# Designing a nanobody against a multi-sensor hybrid histidine kinase

Target, a multi-sensor hybrid histidine kinase from Pseudomonadota (possibly a single domain): MSDADLNLLPLIDDEVIVELRDVMEDGFAELINIFLQDLPVQIEQLQGAIAQGNADDLYRVAHKLKSGCGSIGAPRLTELVRRLEQAGRQKTLEGAVELLRQAETVAGETVAGLQAQLN

Starting nanobody, numbered sequentially along the chain: QVQLQESGGGLVQAGGSLRLSCAASGNTSSIFYTGWYRQAPGKEREFVAGIFFRATSYADSVKGRFTISRDNAKNTVYLQMNSLKPEDTAVYYCAAYTRYPVAMYWGQGTQVTVSS

Folding the sequences together gives this model.
Amino acid sequence: MSDADLNLLPLIDDEVIVELRDVMEDGFAELINIFLQDLPVQIEQLQGAIAQGNADDLYRVAHKLKSGCGSIGAPRLTELVRRLEQAGRQKTLEGAVELLRQAETVAGETVAGLQAQLN
Amino acid sequence: QVQLQESGGGLVQAGGSLRLSCAASGNTSSIFYTGWYRQAPGKEREFVAGIFFRATSYADSVKGRFTISRDNAKNTVYLQMNSLKPEDTAVYYCAAYTRYPVAMYWGQGTQVTVSS
């Protein structure tokens, strides 16, 4: 998927949010807060893996973050993290710095979008 | 816990500029996200701009006019507001997300009024 196709993905998938509210009921806010607590730690781990050239760590952290993003309905961030996961799996770290920069931008937008869901 | 204090609001004519400040105190090392929000009379609070690590984001209505920035030495986040419009009239709130526990703290707000 190209960079242009990335912008076609919504920041927050409203249908996933509706389903999560229905399934989780009173636990919806806690699910979102757990994701938000983990997010900055996982971003720092991605930064470290790329800085150290550690493709295995890049794969492992990106795989975990991708699952979290998909679960809370953040498809744009999911796709960027999937590309980071692929870079780690293929041990091709060229371009991973730029992918991380993009992921950090979209992560910030995702934080704002998720906060709006808690109000 | 974290305390946030906004300053810099006021009355300005359309086309003018204001700079808002959000000074943080307390356990500021736990902050991972700081944002500006606004609430106009009769409307819900809406996102304006945010900063996550070094990454910034903006509501579409303010892109190109507003700039968020951070001075880590002063534990202060700024919102530079240029080309102000009457539609920007609102109470502006600073908010920060912390880790352990995850909580959002809000300032008390500062009024921005843009006259036509």
């Amino acid at each position: 998927m190209s960079d242009a196709d990335l912008n076609l993905l919504p920041l927050i998938d409203d249908e996933v949010i509706v389903e999560l509210r229905d399934v989780m009921e009173d636990g919806f806010a806690e699910l979102i807060n757990i994701f938000l607590q983990d997010l900055p730690v996982q971003i720092e781990q991605l930064q470290g893996a790329i800085a150290q050239g550690n493709a295995d760590d890049l794969y492992r952290v990106a795989h975990k973050l991708k699952s979290g993003c998909g679960s809370i309905g953040a498809p744009r961030l999911t796709e960027l993290v999937r590309r980071l996961e692929q870079a780690g799996r293929q041990k091709t770290l060229e371009g991973a710095v730029e992918l991380l920069r993009q992921a950090e931008t979209v992560a910030g937008e995702t934080v704002a979008g998720l906060q709006a869901q808690l109000n | 816990q974290v305390q946030l204090q906004e300053s810099g609001g006021g009355l300005v004519q359309a086309g003018g500029s204001l700079r808002l400040s959000c000074a943080a105190s307390g356990n500021t090392s736990s902050i991972f996200y700081t944002g500006w929000y606004r609430q106009a009379p009769g409307k819900e609070r809406e996102f304006v701009a945010g900063i996550f690590f070094r990454a910034t984001s903006y509501a579409d209505s303010v892109k190109g006019r507003f700039t968020i920035s951070r001075d880590n030495a002063k534990n202060t986040v700024y919102l530079q507001m240029n080309s102000l419009k009457p539609e920007d009239t609102a109470v502006y709130y600073c908010a920060a997300y912390t880790r352990y526990p995850v909580a959002m703290y809000w300032g008390q707000g500062t009024q921005v009024t843009v006259s036509s």

All structures here, and all gains, losses and ties in binding, are computed rather than measured.

## Round 1

Does the binder's Y97T variant retain, exceed or fall short of the starting design's binding?

Prediction: It falls far short. In CDR3, Y97 rests against target L36, V111 and Q115; with threonine, no reliable complex emerges. In this setting, the smaller side chain probably leaves too much of that surface uncovered.

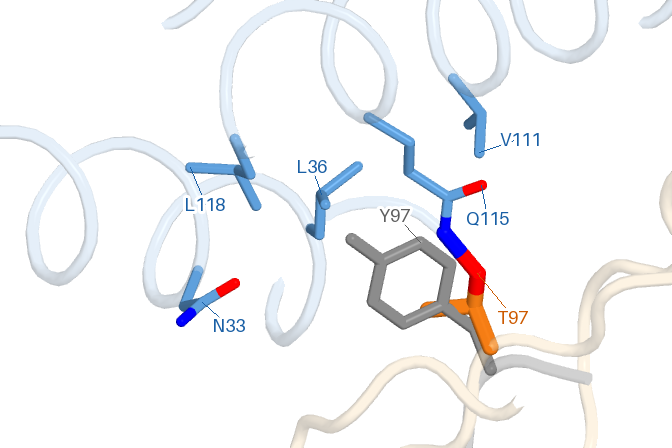
Y97T near target L36, V111 and Q115, with the old side chain gray, the new one orange and target residues blue. Throughout, dashed lines are the polar contacts of just the one model drawn; some don't hold up in repeat predictions, and the text doesn't count them.

## Round 2

How does R54K/Y97F look for binding?

Prediction: Very poor, with no dependable binding arrangement. R54 in CDR2 has no lasting target contact to lose, and phenylalanine keeps the ring that meets target L36, V111 and Q115. The contacts do not explain the drop.

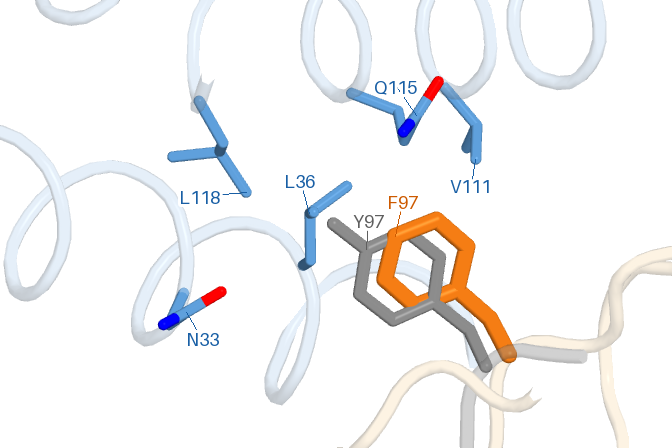
Y97F near target L36, V111 and Q115.

## Round 3

Would you expect Y33L/V102S to push affinity up or down?

Prediction: Sharply down, and the binder's placement becomes uncertain. Y33 in CDR1 lies against target V111, and V102 in CDR3 against target N33 and Q37. Both replacements shed nonpolar surface, so either could be responsible.

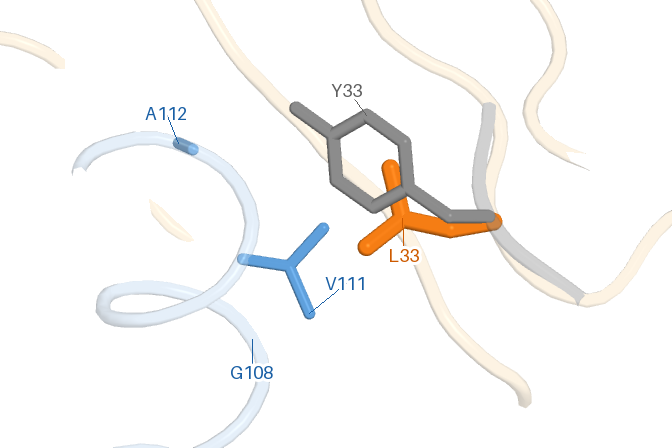
Y33L, overlaid on the earlier pose, near target G108, V111 and A112.

## Round 4

What does Y97E/Y100H do to binding?

Prediction: It impairs binding. Binder E97 hydrogen-bonds to target Q115 but gives up tyrosine's contacts with L36 and V111. In CDR3, H100 also loses tyrosine's contact with target Q37. The new bond apparently cannot cover these losses.

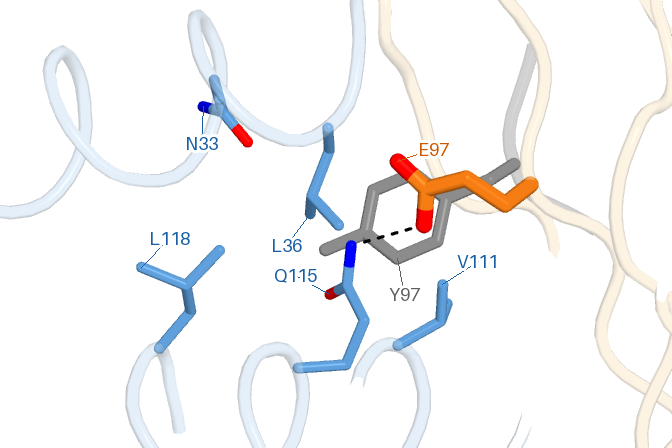
Y97E near target L36, V111 and Q115.

## Round 5

Does F32Y match, beat or trail the working design, still the starting sequence?

Prediction: It trails. This CDR1 ring stays against target P40 and adds a hydrogen bond to the backbone of L36, while binder V102 loses target N33. Accommodating the hydroxyl may shift the binder unfavorably.

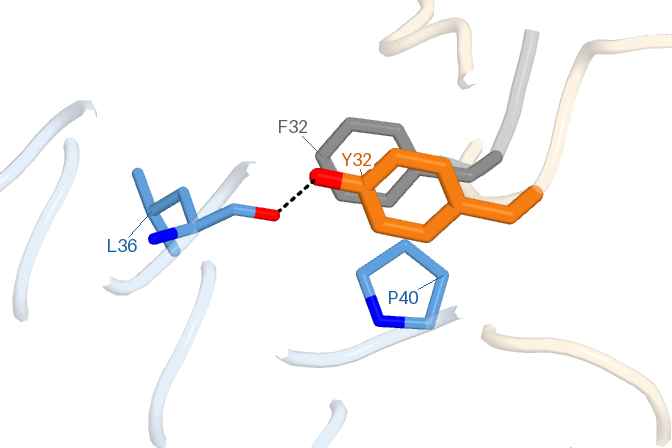
F32Y near target L36 and P40.

## Round 6

What is the outlook for Y100F?

Prediction: Poor; binding deteriorates. Binder Y100 sits against target Q37, whereas phenylalanine only grazes it. A wholly nonpolar ring may be less comfortable at this polar edge.

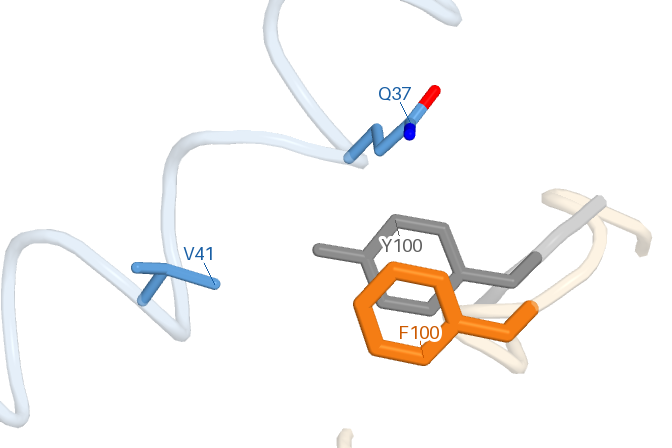
Y100F near target Q37 and V41.

## Round 7

Which way does Y100E/M104E move affinity?

Prediction: Up, and both mutations enter the working design. Binder E104 in CDR3 keeps methionine's contact with target Q115 and adds hydrogen bonds to Q115 and N119, whose amides suit a carboxylate. Binder framework residue Y37 also bonds to Q115, while E100 lets go of target Q37. The new bonds plausibly help, but neither mutation is tested alone.

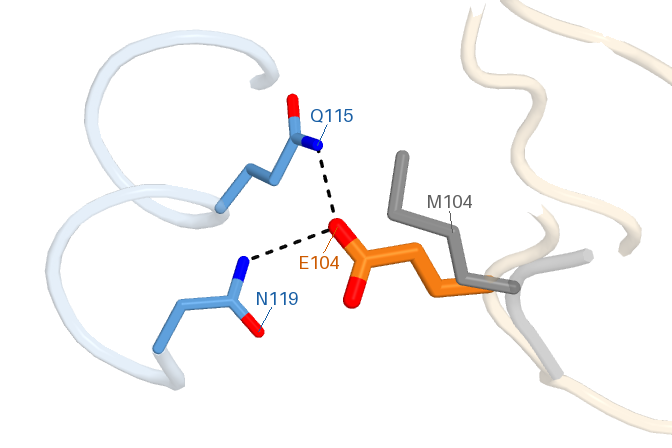
M104E near target Q115 and N119.

## Round 8

How does F32V/V102A affect binding?

Prediction: It severely impairs binding, leaving no credible pose. Binder F32 now spans target L36, P40 and V111, and V102 meets target N33 and Q37. Shrinking both probably leaves gaps in the interface.

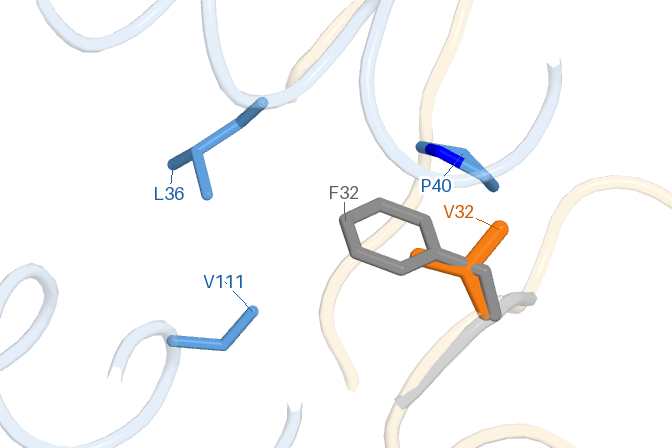
F32V, overlaid on the earlier pose, near target L36, P40 and V111.

## Round 9

Does Y33E/F52Y retain, exceed or fall short of the working design's binding?

Prediction: It falls far short, without a trustworthy complex. Binder Y33 covers target V111 and A112, while F52 in CDR2 nestles among target L39, I43, E104, A107 and G108. This largely nonpolar surface may reject the charge, the hydroxyl or both.

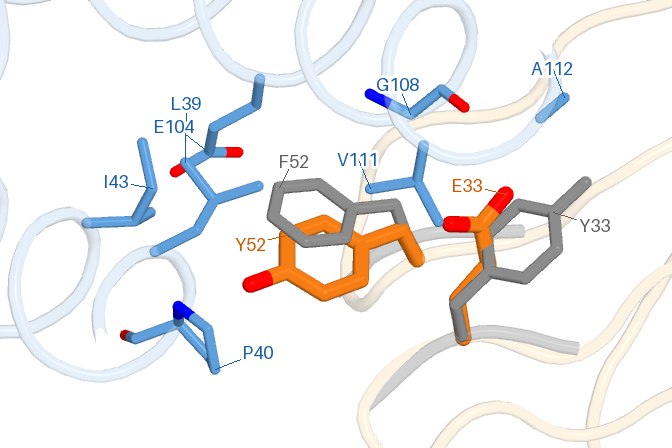
F52Y and Y33E, overlaid on the earlier pose, near target L39, I43, G108, V111 and A112.

## Round 10

How does F53L look for binding?

Prediction: Promising; binding improves, and the mutation is kept. In CDR2, leucine preserves phenylalanine's contacts with target P40, I43 and E44. Neighboring binder R54 gains a salt bridge to E44 and a hydrogen bond to target Q47, perhaps because the smaller side chain gives it room.

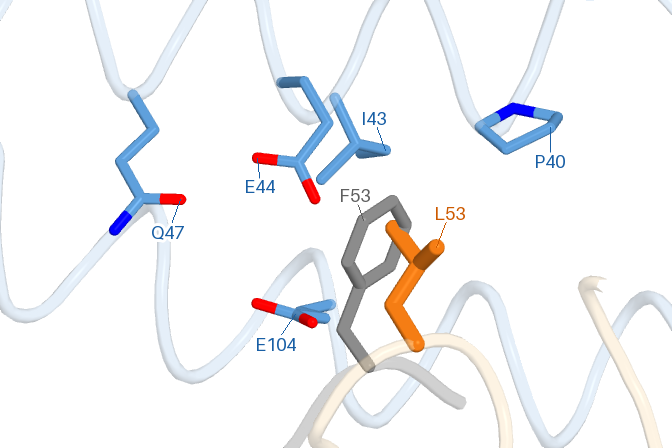
F53L near target P40, I43, E44 and Q47.

## Round 11

In your view, does Y33F/A103R raise or lower affinity?

Prediction: Neither, it seems, so the working design stays as it is. Binder F33 keeps target V111 and adds G108, while CDR3 position 103 forms no persistent contact as alanine or arginine. The added contact brings no evident gain in this pairing.

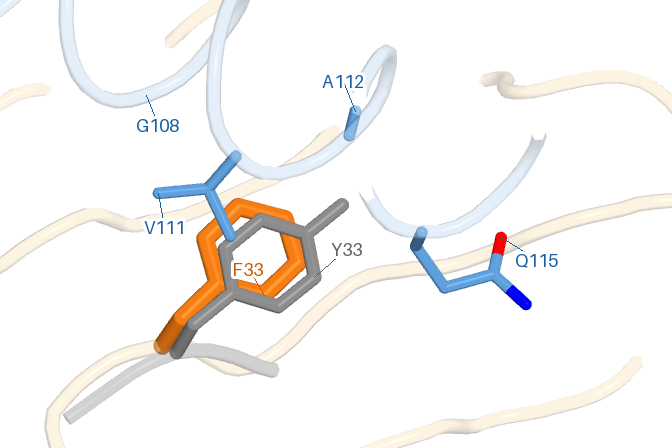
Y33F near target G108, V111, A112 and Q115.

## Round 12

What does R54K/A55Y do to binding?

Prediction: It greatly weakens binding, and no convincing pose remains. Binder R54 forms salt bridges with target E44 and E104 and a hydrogen bond with Q47, a network lysine may be unable to reproduce. Tyrosine could also crowd target E104, which binder A55 touches. The two effects cannot be separated.

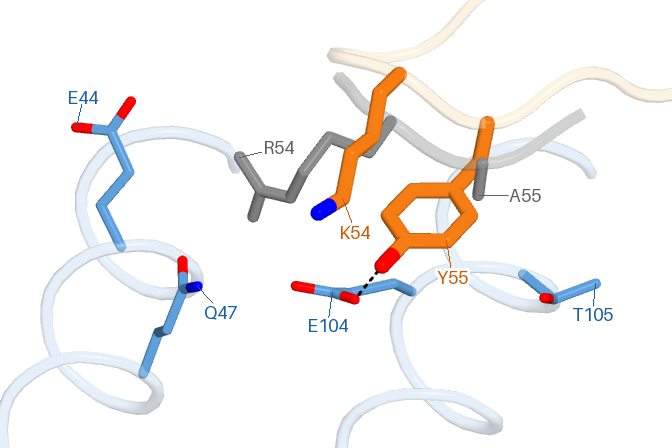
R54K and A55Y, overlaid on the earlier pose, near target E44, Q47, E104 and T105.

## Round 13

Does Y33F/Y97T match, beat or trail the working design?

Prediction: It beats it, and both mutations carry forward. Binder F33 extends from target V111 to G108 and A112. T97 trades tyrosine's broad contact for a hydrogen bond to target Q115, while binder V102 picks up target L36 and binder Y37 meets A112.

Y97T fares very badly in round 1, but here its neighbors seem to cover the vacated surface. That could reflect Y33F, the mutations adopted since, or both.

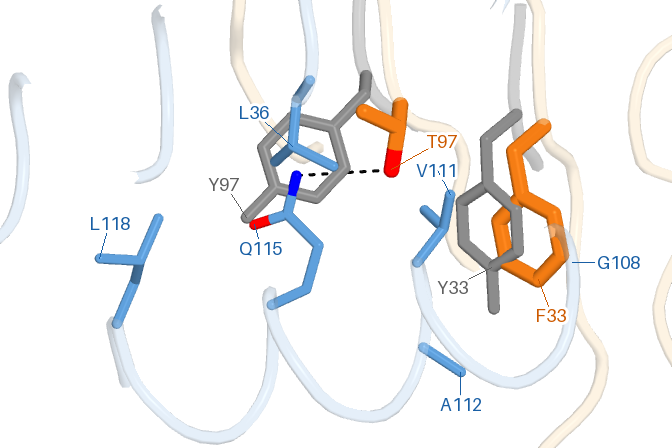
Y33F and Y97T near target L36, G108, V111, A112 and Q115.

## Round 14

What are the prospects for F33Y/V102P?

Prediction: Very poor; binding drops steeply. Binder Y33 reaches target Q115 but leaves G108, and P102 loses valine's hold on target N33, L36 and Q37. Despite some new contacts elsewhere, binder F32, F52 and R99 each lose one. Proline may distort CDR3, though the restored hydroxyl could also contribute.

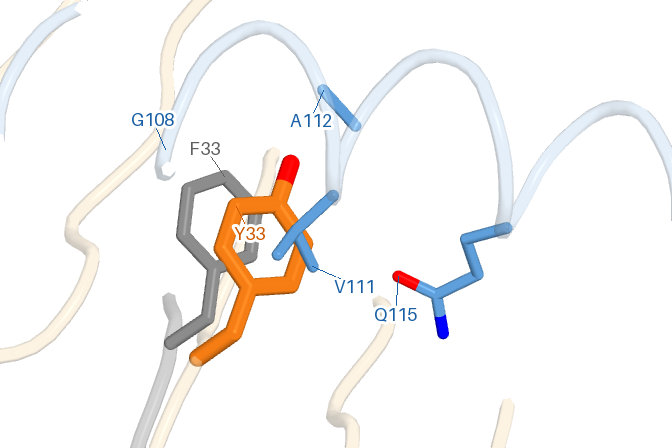
F33Y near target G108, V111, A112 and Q115.

## Round 15

Does S57N push affinity up or down?

Prediction: Down. In CDR2, serine touches target E109; asparagine also reaches G108 and T105, hydrogen-bonding to the latter's backbone. However, binder Y37 loses target A112 and F52 loses P40, suggesting that the larger residue nudges more valuable contacts apart.

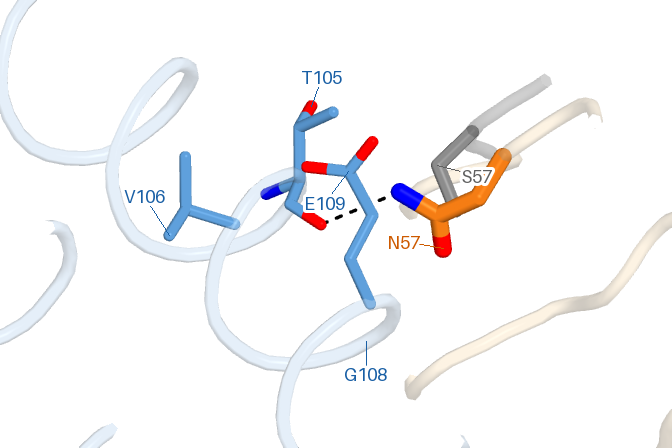
S57N near target T105, G108 and E109.

## Round 16

How does F33K/T97R affect binding?

Prediction: It badly impairs binding, and the binder finds no well-defined position. Binder F33 covers target G108, V111 and A112, and T97 hydrogen-bonds to Q115. Two long, positively charged side chains probably fit poorly against this uncharged patch.

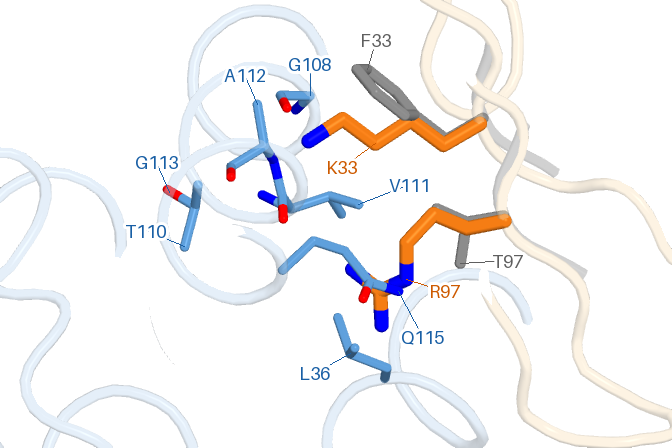
F33K and T97R, overlaid on the earlier pose, near target L36, G108, V111, A112 and Q115.

## What this target wants

The best design, from round 13, carries Y33F/F53L/Y97T/Y100E/M104E and is predicted to bind far better than the start: QVQLQESGGGLVQAGGSLRLSCAASGNTSSIFFTGWYRQAPGKEREFVAGIFLRATSYADSVKGRFTISRDNAKNTVYLQMNSLKPEDTAVYYCAATTREPVAEYWGQGTQVTVSS

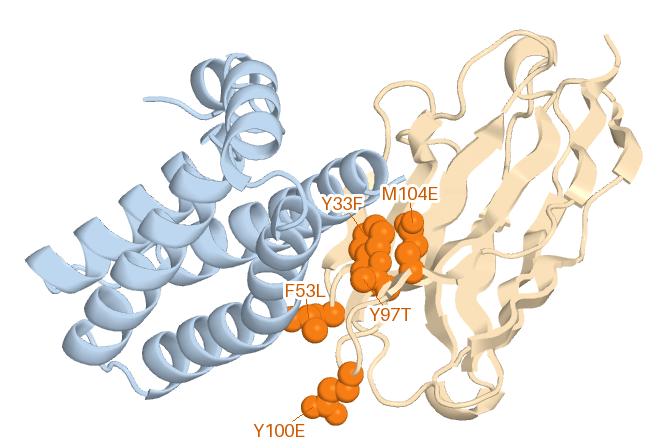
The final complex, with the target pale blue, the binder pale orange and side chains that differ from the start as orange spheres.

The predictions favor a nonpolar center against the target's helices. Binder F32 covers target L36, P40 and V111; F33 covers G108, V111 and A112; and F52 spans a patch including L39, I43 and A107. Leucine suits binder position 53, beside target P40 and I43, while binder V102 holds target N33, L36 and Q37.

Around that center, they favor matched polar partners: binder R54 with target E44 and Q47, binder T97 with Q115 once the surrounding residues support it, and binder E104 with Q115 and N119. Binder position 57 does better as serine than asparagine, and 55 is probably best kept small.

They disfavor a hydroxyl at binder position 32 and, on evidence from paired mutations only, charge at 33, tyrosine at 52, and shrinking 32 or replacing V102. An extra hydrogen bond is no guarantee of better predicted binding when it costs contacts elsewhere.